The target is the PDZ domain of serine protease HTRA1A from Danio rerio.

Target sequence: AESYDRLARGRGTTKKRYIGVRMMTLTPSLSKELKGRLRDFPDITSGAYVIEVISKTPAAAGGLKEHDVIISINGQRISTATDVSAIIKKESSLRVVVRRGNE

Starting minibinder sequence: SSPAERAAVALFLDFLLRLTRLIRAGLISEAEGRRMARRLRRRLHRENPSFNPEVSFYYYYDEDGAADEEDDQ

In silico complex, binder last:
């Protein structure tokens, strides 16, 4: 599994973090579709699939890439995009584990 | 999975990729993109009951007015 990047953060009065990622839940059907479109998409059928990493954001600075599949954050298993959203809202520091290509 | 389910997955993925590009280009807002994605998801789910993906189009900001997380319906 590919190792994580830490969510960098600027703290203001809002208590929210801008990490700069768009994602959707990976399912077996989506995984099959992605394997047909991408040369080296990993052999995995669940997690949070990264659609886009927005440039000049904490996610980009930390090394997150398009087509990564997030499988764990801070030791918690990630099965859905909602799982990621829930953790991001609560945690100020994130250690993200991904599957990337055939690594 | 059925041919209809596979077609729904492909259609939805294509649509999301296009929405992402439009949002990045500033041609539609995040909120508009979320509404469009939700409408298509609902239609595809109605036509293919086993197709019900969760999508998150979201950011968090450190200041007031941060974008809302994706509403999954």
């Amino acid at each position: 599994a590919e190792s994580y990047d830490r969510l960098a953060r600027g703290r203001g009065t809002t208590k929210k973090r801008y990490i700069g990622v768009r994602m959707m839940t990976l399912t077996p059907s989506l995984s099959k579709e992605l394997k047909g479109r991408l040369r080296d998409f990993p052999d995995i059928t669940s997690g949070a699939y990264v659609i886009e990493v927005i440039s000049k954001t904490p996610a980009a600075a930390g090394g997150l890439k398009e087509h990564d599949v997030i499988i764990s954050i801070n030791g918690q298993r990630i099965s859905t995009a909602t799982d990621v959203s829930a953790i991001i809202k609560k945690e100020s520091s994130l250690r993200v584990v991904v599957r990337r290509g055939n690594e | 999975s059925s041919p209809a389910e596979r077609a729904a997955v492909a259609l939805f993925l294509d649509f999301l990729l296009r929405l992402t590009r439009l949002i990045r280009a500033g041609l539609i807002s995040e909120a508009e993109g979320r509404r469009m994605a939700r409408r298509l998801r609902r239609r595809l789910h109605r036509e293919n009951p086993s197709f019900n993906p969760e999508v998150s189009f979201y950011y968090y900001y450190d200041e007031d007015g941060a974008a809302d997380e994706e509403d999954d319906q």

All structures and binding outcomes here are computed predictions, with no measured affinities behind them.

## Candidate 1

Q: What does Ala10→Tyr/Tyr61→Leu do in the binder's first helix and tail loop?

A: Predicted binding is much weaker, so the starting design remains the parent sequence. There, Ala10 makes a backbone hydrogen bond to target Arg37, while Tyr61 pairs with the backbone of target Lys16 and Arg17 and rests against Tyr18. The candidate cannot be placed reliably, leaving the cause open.

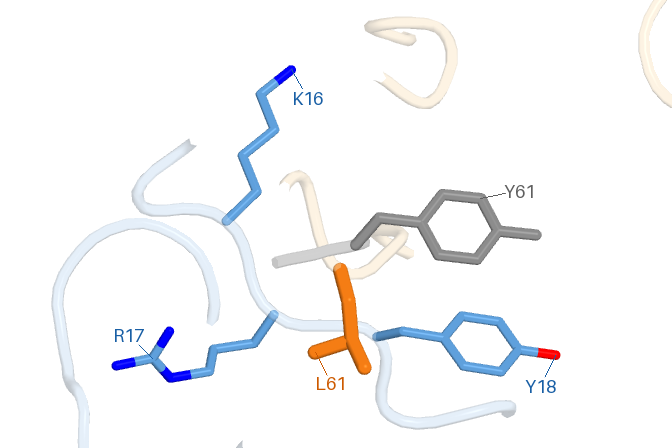
Tyr61→Leu overlaid on the earlier pose, with the old side chain gray, the new one orange, and target Lys16, Arg17 and Tyr18 blue. Only one of the repeated predictions is pictured each time, with dashes for its possible hydrogen bonds; the discussion ignores those that don't recur across predictions.

## Candidate 2

Q: How does Phe57→Trp fare in the binder's strand?

A: Predicted binding is stronger, and this becomes the parent sequence. Both rings lie against target Arg22, but the larger indole may offer the arginine more surface. Binder Glu54 also gains a hydrogen bond to the backbone of target Thr82.

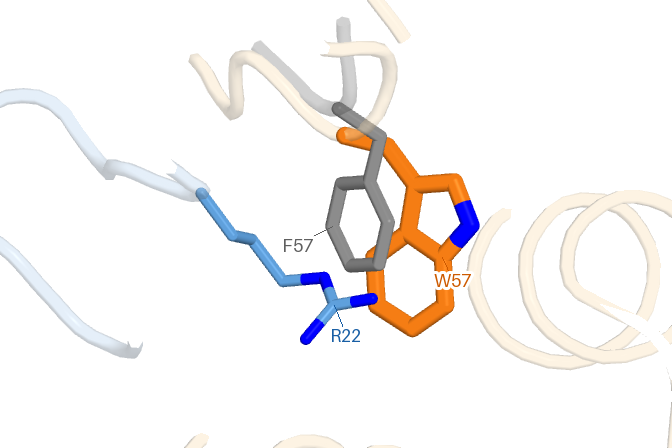
Phe57→Trp beside target Arg22.

## Candidate 3

Q: What follows from Thr20→Ile/Tyr58→Asp, in the first helix and strand?

A: The pair strengthens predicted binding and is carried forward. Binder position 20 trades a hydrogen bond to target Arg22 for packing against it, still touching Glu52. Tyr58 has no consistent partner in the parent sequence, whereas Asp58 meets target Tyr18, and binder Tyr59 now reaches target Ile88. Closer packing may help, though neither substitution is tested alone.

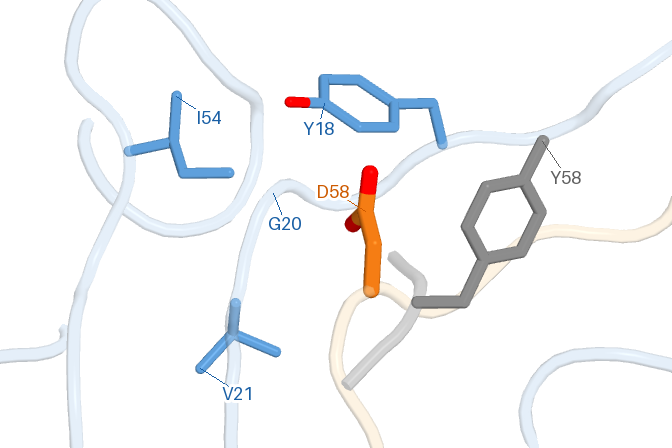
Tyr58→Asp with target Tyr18, Gly20, Val21 and Ile54.

## Candidate 4

Q: What happens with Leu17→Tyr/Glu54→Asp, in the first helix and strand?

A: Predicted binding is about the same, and the parent sequence stays. Tyr17 hydrogen-bonds to target Tyr49 and sits against Ile51, which leucine only grazes. Asp54 preserves the bonds to target Thr25 and Thr82. Binder Tyr59 loses its backbone bond to target Ile19, perhaps offsetting the gains.

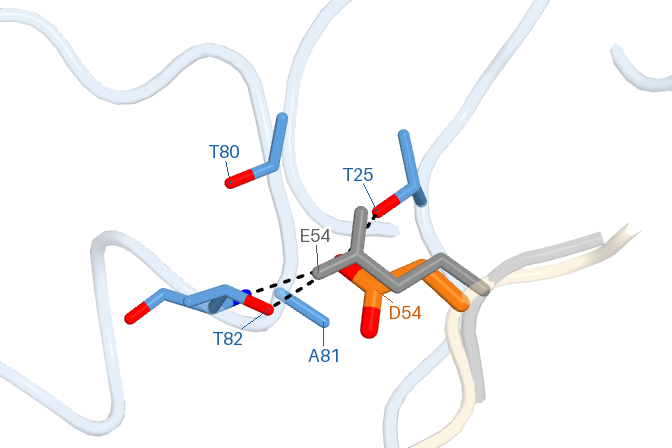
Glu54→Asp near target Thr25 and Thr82.

## Candidate 5

Q: How does the tail loop take Tyr59→Thr/Asp62→Trp?

A: With predicted binding essentially unchanged, neither is kept. Tyr59 nestles among target Ile19, Met23, Val84, Ser85 and Ile88, while threonine only skims the target. Trp62 touches target Lys16, as aspartate does. The contacts do not explain why losing so much packing costs so little.

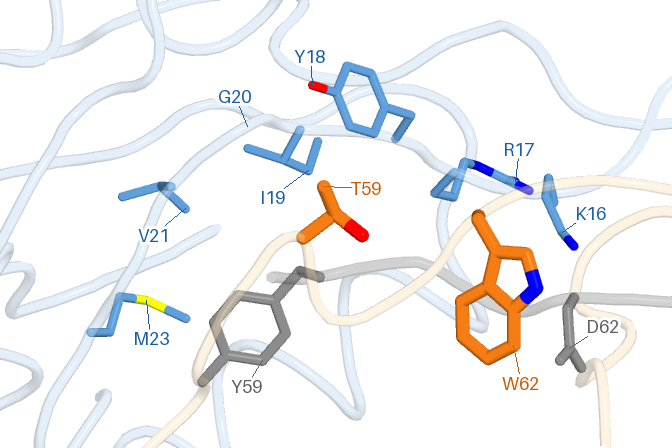
Tyr59→Thr/Asp62→Trp with target Lys16, Ile19 and Met23.

## Candidate 6

Q: What about Tyr59→Thr/Asp62→Gly at the same positions?

A: Predicted binding holds level, and the parent sequence stands. Thr59 again gives up tyrosine's packing, and Gly62 hardly reaches target Lys16. New contacts from binder Arg24 to target Glu52 and binder Tyr61 to target Ser85 may compensate.

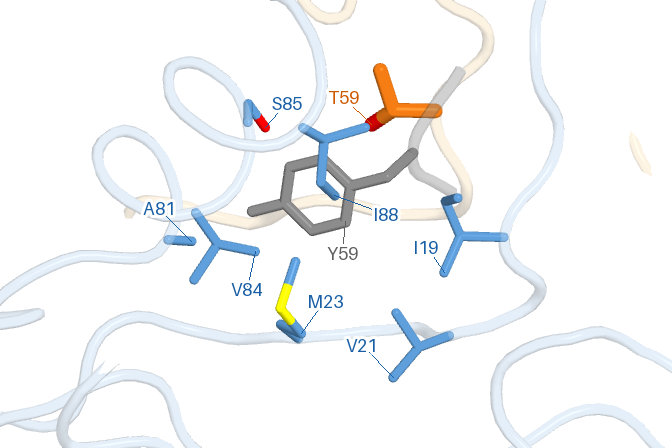
Tyr59→Thr among target Ile19, Met23, Ser85 and Ile88.

## Candidate 7

Q: What comes of Leu16→Ala/Tyr61→Asn, in the first helix and tail?

A: Predicted binding is weaker, so both are dropped. Leu16 brushes target Met24 and Ile51, and Tyr61 touches target Lys15 and hydrogen-bonds to Arg17. Neither smaller replacement finds a lasting partner, and binder Tyr59 loses contacts too. A looser tail may contribute, but the two effects cannot be separated.

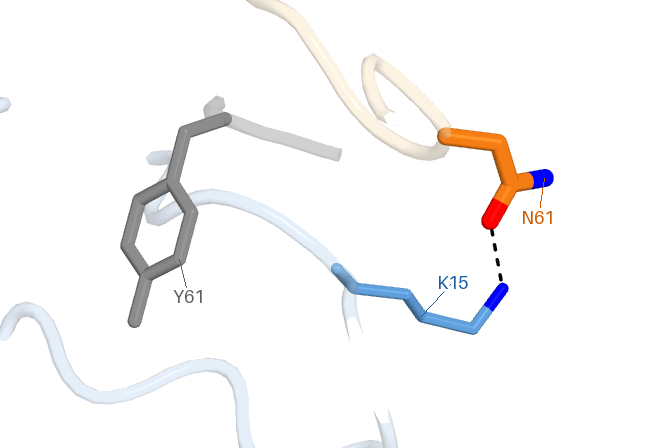
Tyr61→Asn near target Lys15, with the old binder overlaid on the new pose.

## Candidate 8

Q: How does Leu17→Ala/Tyr60→Leu fare in the first helix and tail?

A: Little changes in predicted binding, and neither is adopted. Ala17 sheds only faint contacts. Tyr60 lies along target Lys16, Arg17 and Tyr18, whereas leucine just grazes Tyr18, suggesting that this binder ring is dispensable.

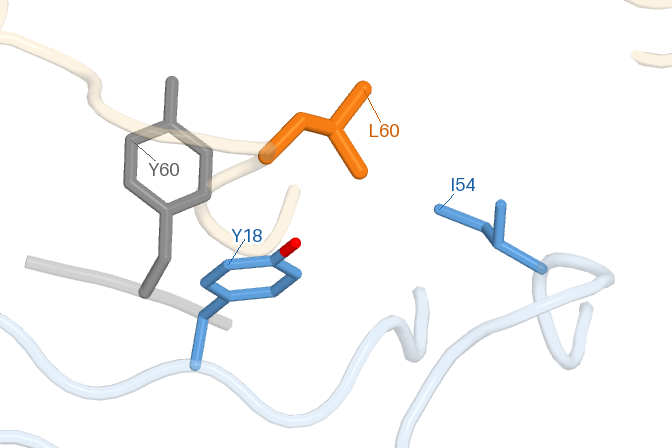
Tyr60→Leu near target Tyr18 and Ile54, with the old binder overlaid on the new pose.

## Candidate 9

Q: What does Val9→Arg/Pro53→Lys do in the first helix and the loop before the strand?

A: It makes predicted binding far weaker and is discarded. In the parent sequence, Val9 rests on target Leu30 and Glu33, and Pro53 on target Met24. Long, positive side chains may suit this largely nonpolar patch poorly, but no dependable model of the complex emerges to check that.

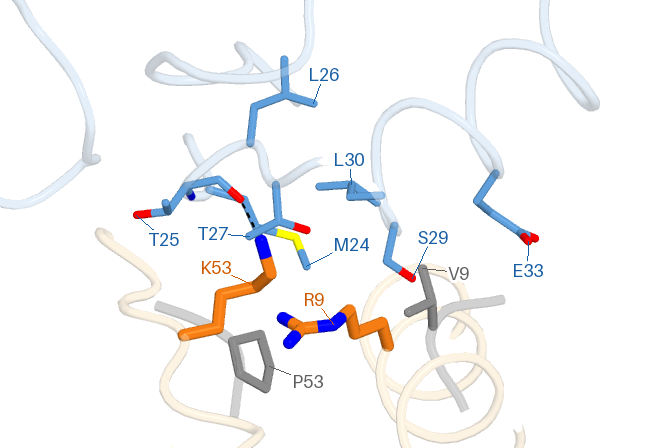
Val9→Arg/Pro53→Lys with target Met24, Leu30 and Glu33.

## Candidate 10

Q: What follows from Arg6→Glu/Trp57→Phe, in the first helix and strand?

A: Predicted binding is comparable, so the parent sequence stays. Binder Arg6 forms a salt bridge with target Glu33 but sits near positive Lys32; Glu6 bridges to that lysine instead. Phe57 loses tryptophan's backbone hydrogen bond to target Arg22. Given candidate 2, a gain and a loss may cancel.

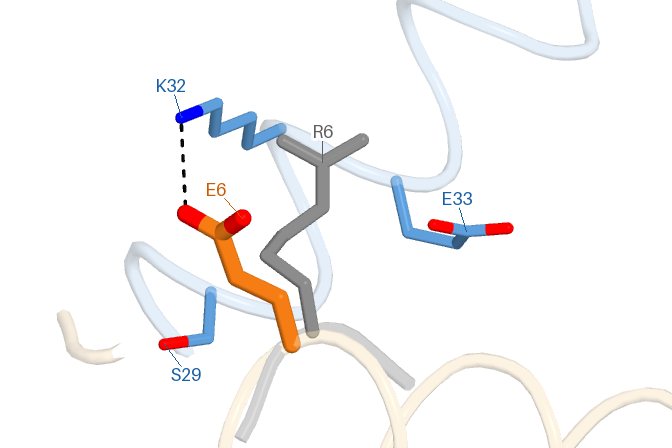
Arg6→Glu beside target Ser29, Lys32 and Glu33.

## Candidate 11

Q: What happens with Pro53→Leu/Glu54→Gln, where the strand begins?

A: No clear shift in predicted binding appears, and neither is kept. Leu53 retains contact with target Met24 and adds Leu30. Gln54 keeps backbone pairing with target Thr25 but loses side-chain bonds to Thr25 and Thr82, possibly balancing the added packing.

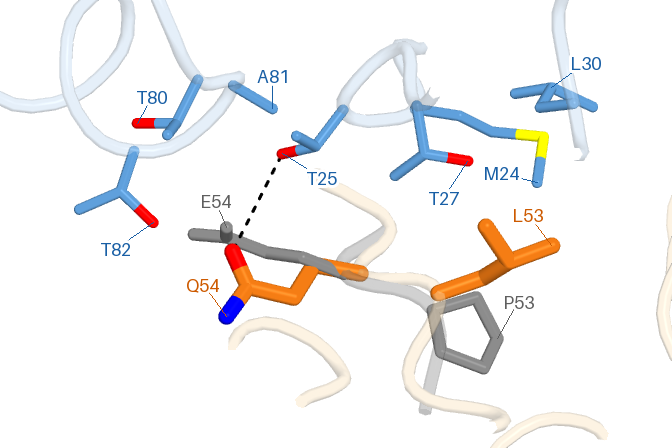
Pro53→Leu/Glu54→Gln with target Met24, Thr25, Leu30 and Thr82.

## Candidate 12

Q: How does Asp14→Gln/Pro53→Tyr fare, in the first helix and just before the strand?

A: Much weaker predicted binding rules it out. Neutral Gln14 loses aspartate's salt bridge to target Arg37. Tyr53 keeps target Met24 and adds Thr27 and Leu30, but binder Glu54 loses a hydrogen bond to target Thr25. Either the missing charge or the bulky ring could be responsible.

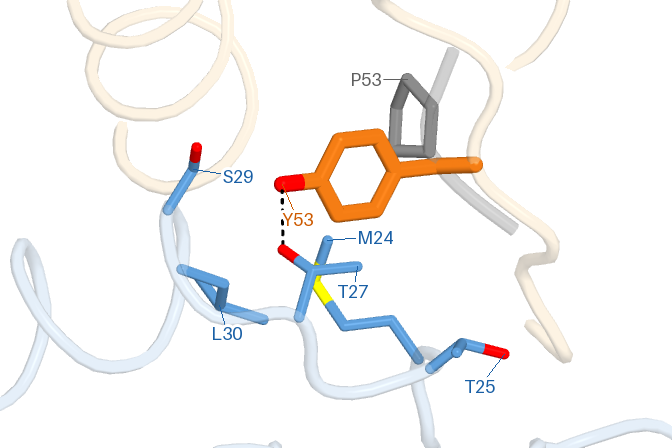
Pro53→Tyr near target Met24, Thr27 and Leu30.

## Candidate 13

Q: What comes of Arg24→Lys/Tyr61→Gln, in the first helix and tail?

A: Predicted binding is similar, leaving the parent sequence in place. Lys24 preserves the positive charge and the salt bridge to target Glu52. Gln61 gives up tyrosine's contacts with target Lys15 and Arg17, so these appear not to be essential.

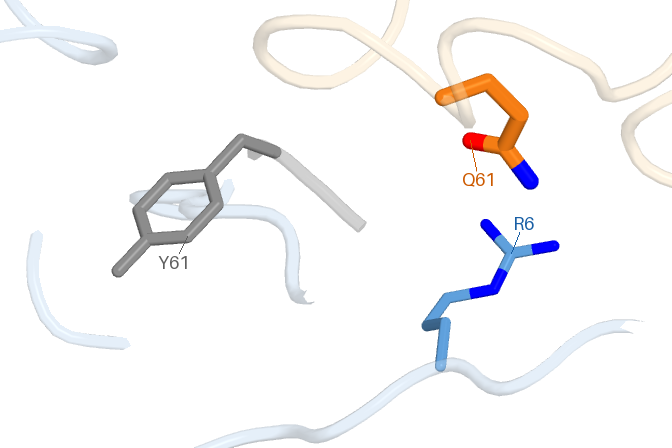
Tyr61→Gln with target Arg6, the old binder overlaid on the new pose.

## Candidate 14

Q: What does Ala10→Leu/Arg24→Leu do within the first helix?

A: Predicted binding weakens sharply, and both are dropped. The candidate's placement is too uncertain to read contacts from. Leucine cannot replace binder Arg24's salt bridge to target Glu52, and extra bulk at binder position 10 may crowd target Arg37, which would also fit candidate 1.

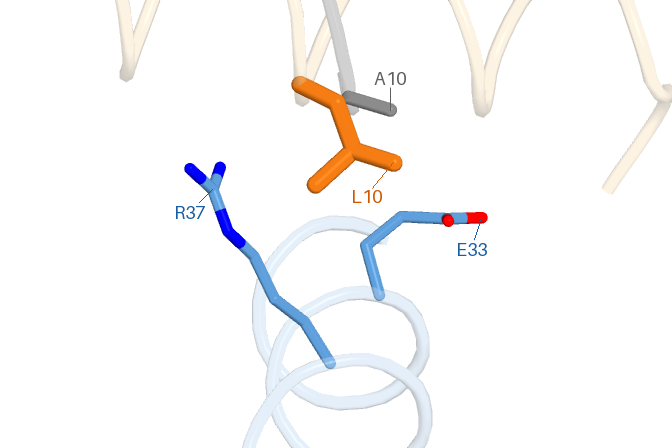
Ala10→Leu beside target Glu33 and Arg37.

## Candidate 15

Q: What about Ser1→Phe/Tyr59→Asp, at the amino terminus and in the tail?

A: Predicted binding is far weaker, so the parent sequence stands. Binder position 1 moves from target Ser29 to Pro28. Asp59 touches target Ile19 and bonds to Gly20's backbone but abandons tyrosine's other packing. Since threonine is tolerated here, a charge beside nonpolar residues may matter more than the lost ring.

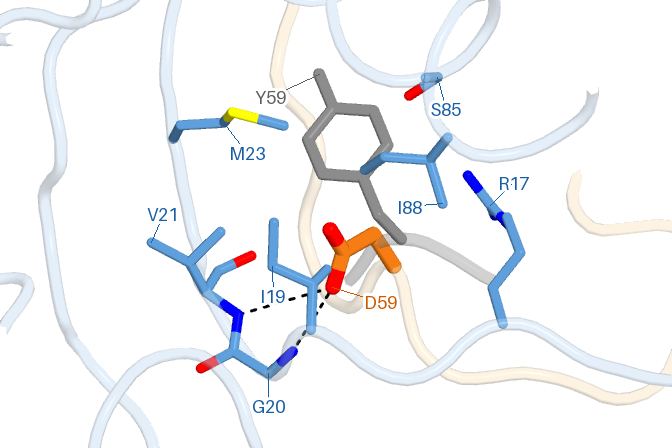
Tyr59→Asp among target Ile19, Gly20, Met23 and Ile88.

## Candidate 16

Q: What happens with Ser56→Val/Tyr60→Pro, in the strand and tail?

A: Stronger predicted binding makes this the parent sequence. Val56 keeps serine's backbone pairing and packing with target Met23 and adds Ala81, plausibly a better nonpolar fit. Of tyrosine's partners, Pro60 retains only target Tyr18. The binder also shifts, its Asp58 gaining hydrogen bonds to the backbone of target Ile19 and Gly20. Either substitution could drive the gain.

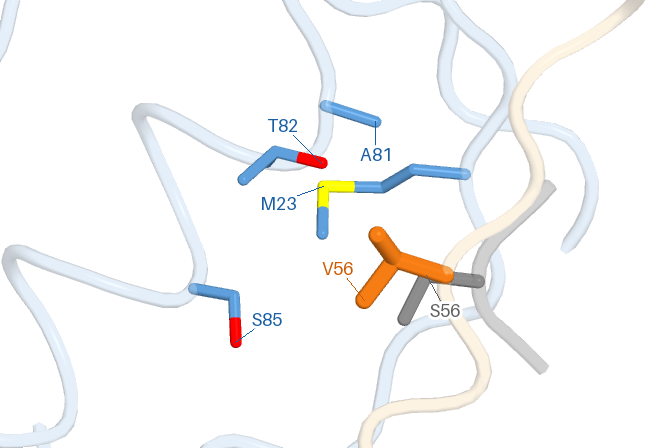
Ser56→Val with target Met23, Ala81, Thr82 and Ser85.

## Candidate 17

Q: How does Glu54→Gln/Tyr59→Asn fare in the strand and tail?

A: Predicted binding comes out weaker, and neither is kept. Gln54 holds its hydrogen bonds but stops packing against target Thr82. Tyr59 now lies against target Tyr18, Ile54 and Thr57, of which asparagine reaches only Ile54. Reduced packing is a plausible cause.

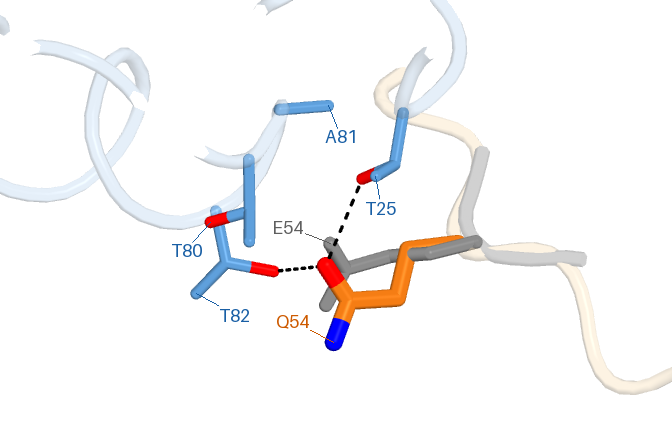
Glu54→Gln near target Thr25 and Thr82.

## What the target wants

The best design carries Thr20→Ile/Ser56→Val/Phe57→Trp/Tyr58→Asp/Tyr60→Pro, and its predicted binding is much stronger than the starting design's.

Final sequence: SSPAERAAVALFLDFLLRLIRLIRAGLISEAEGRRMARRLRRRLHRENPSFNPEVVWDYPYDEDGAADEEDDQ

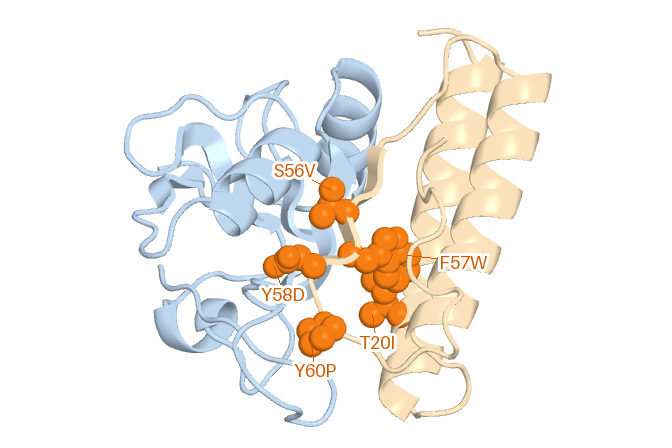
The final complex, with the target pale blue, the binder pale orange and side chains that differ from the start as orange spheres.

The predictions favor a binder strand whose positions 54, 56 and 58 pair with the target backbone between Gly20 and Thr25. They suggest a hydrogen-bonding side chain at 54, a small nonpolar one at 56, tryptophan at 57 against target Arg22, and a compact aspartate at 58, followed by Tyr59 and Pro60 against target Tyr18. Only the tryptophan's benefit is isolated.

Along the first helix, the models favor nonpolar side chains at 9 and 20, a small one at 10, a negative charge at 14 for target Arg37, and a positive charge at 24 for target Glu52. Judging from paired substitutions, they disfavor bulk at binder position 10, neutralizing 14 or 24, positive charges at 9 and 53 together, and aspartate or asparagine at 59.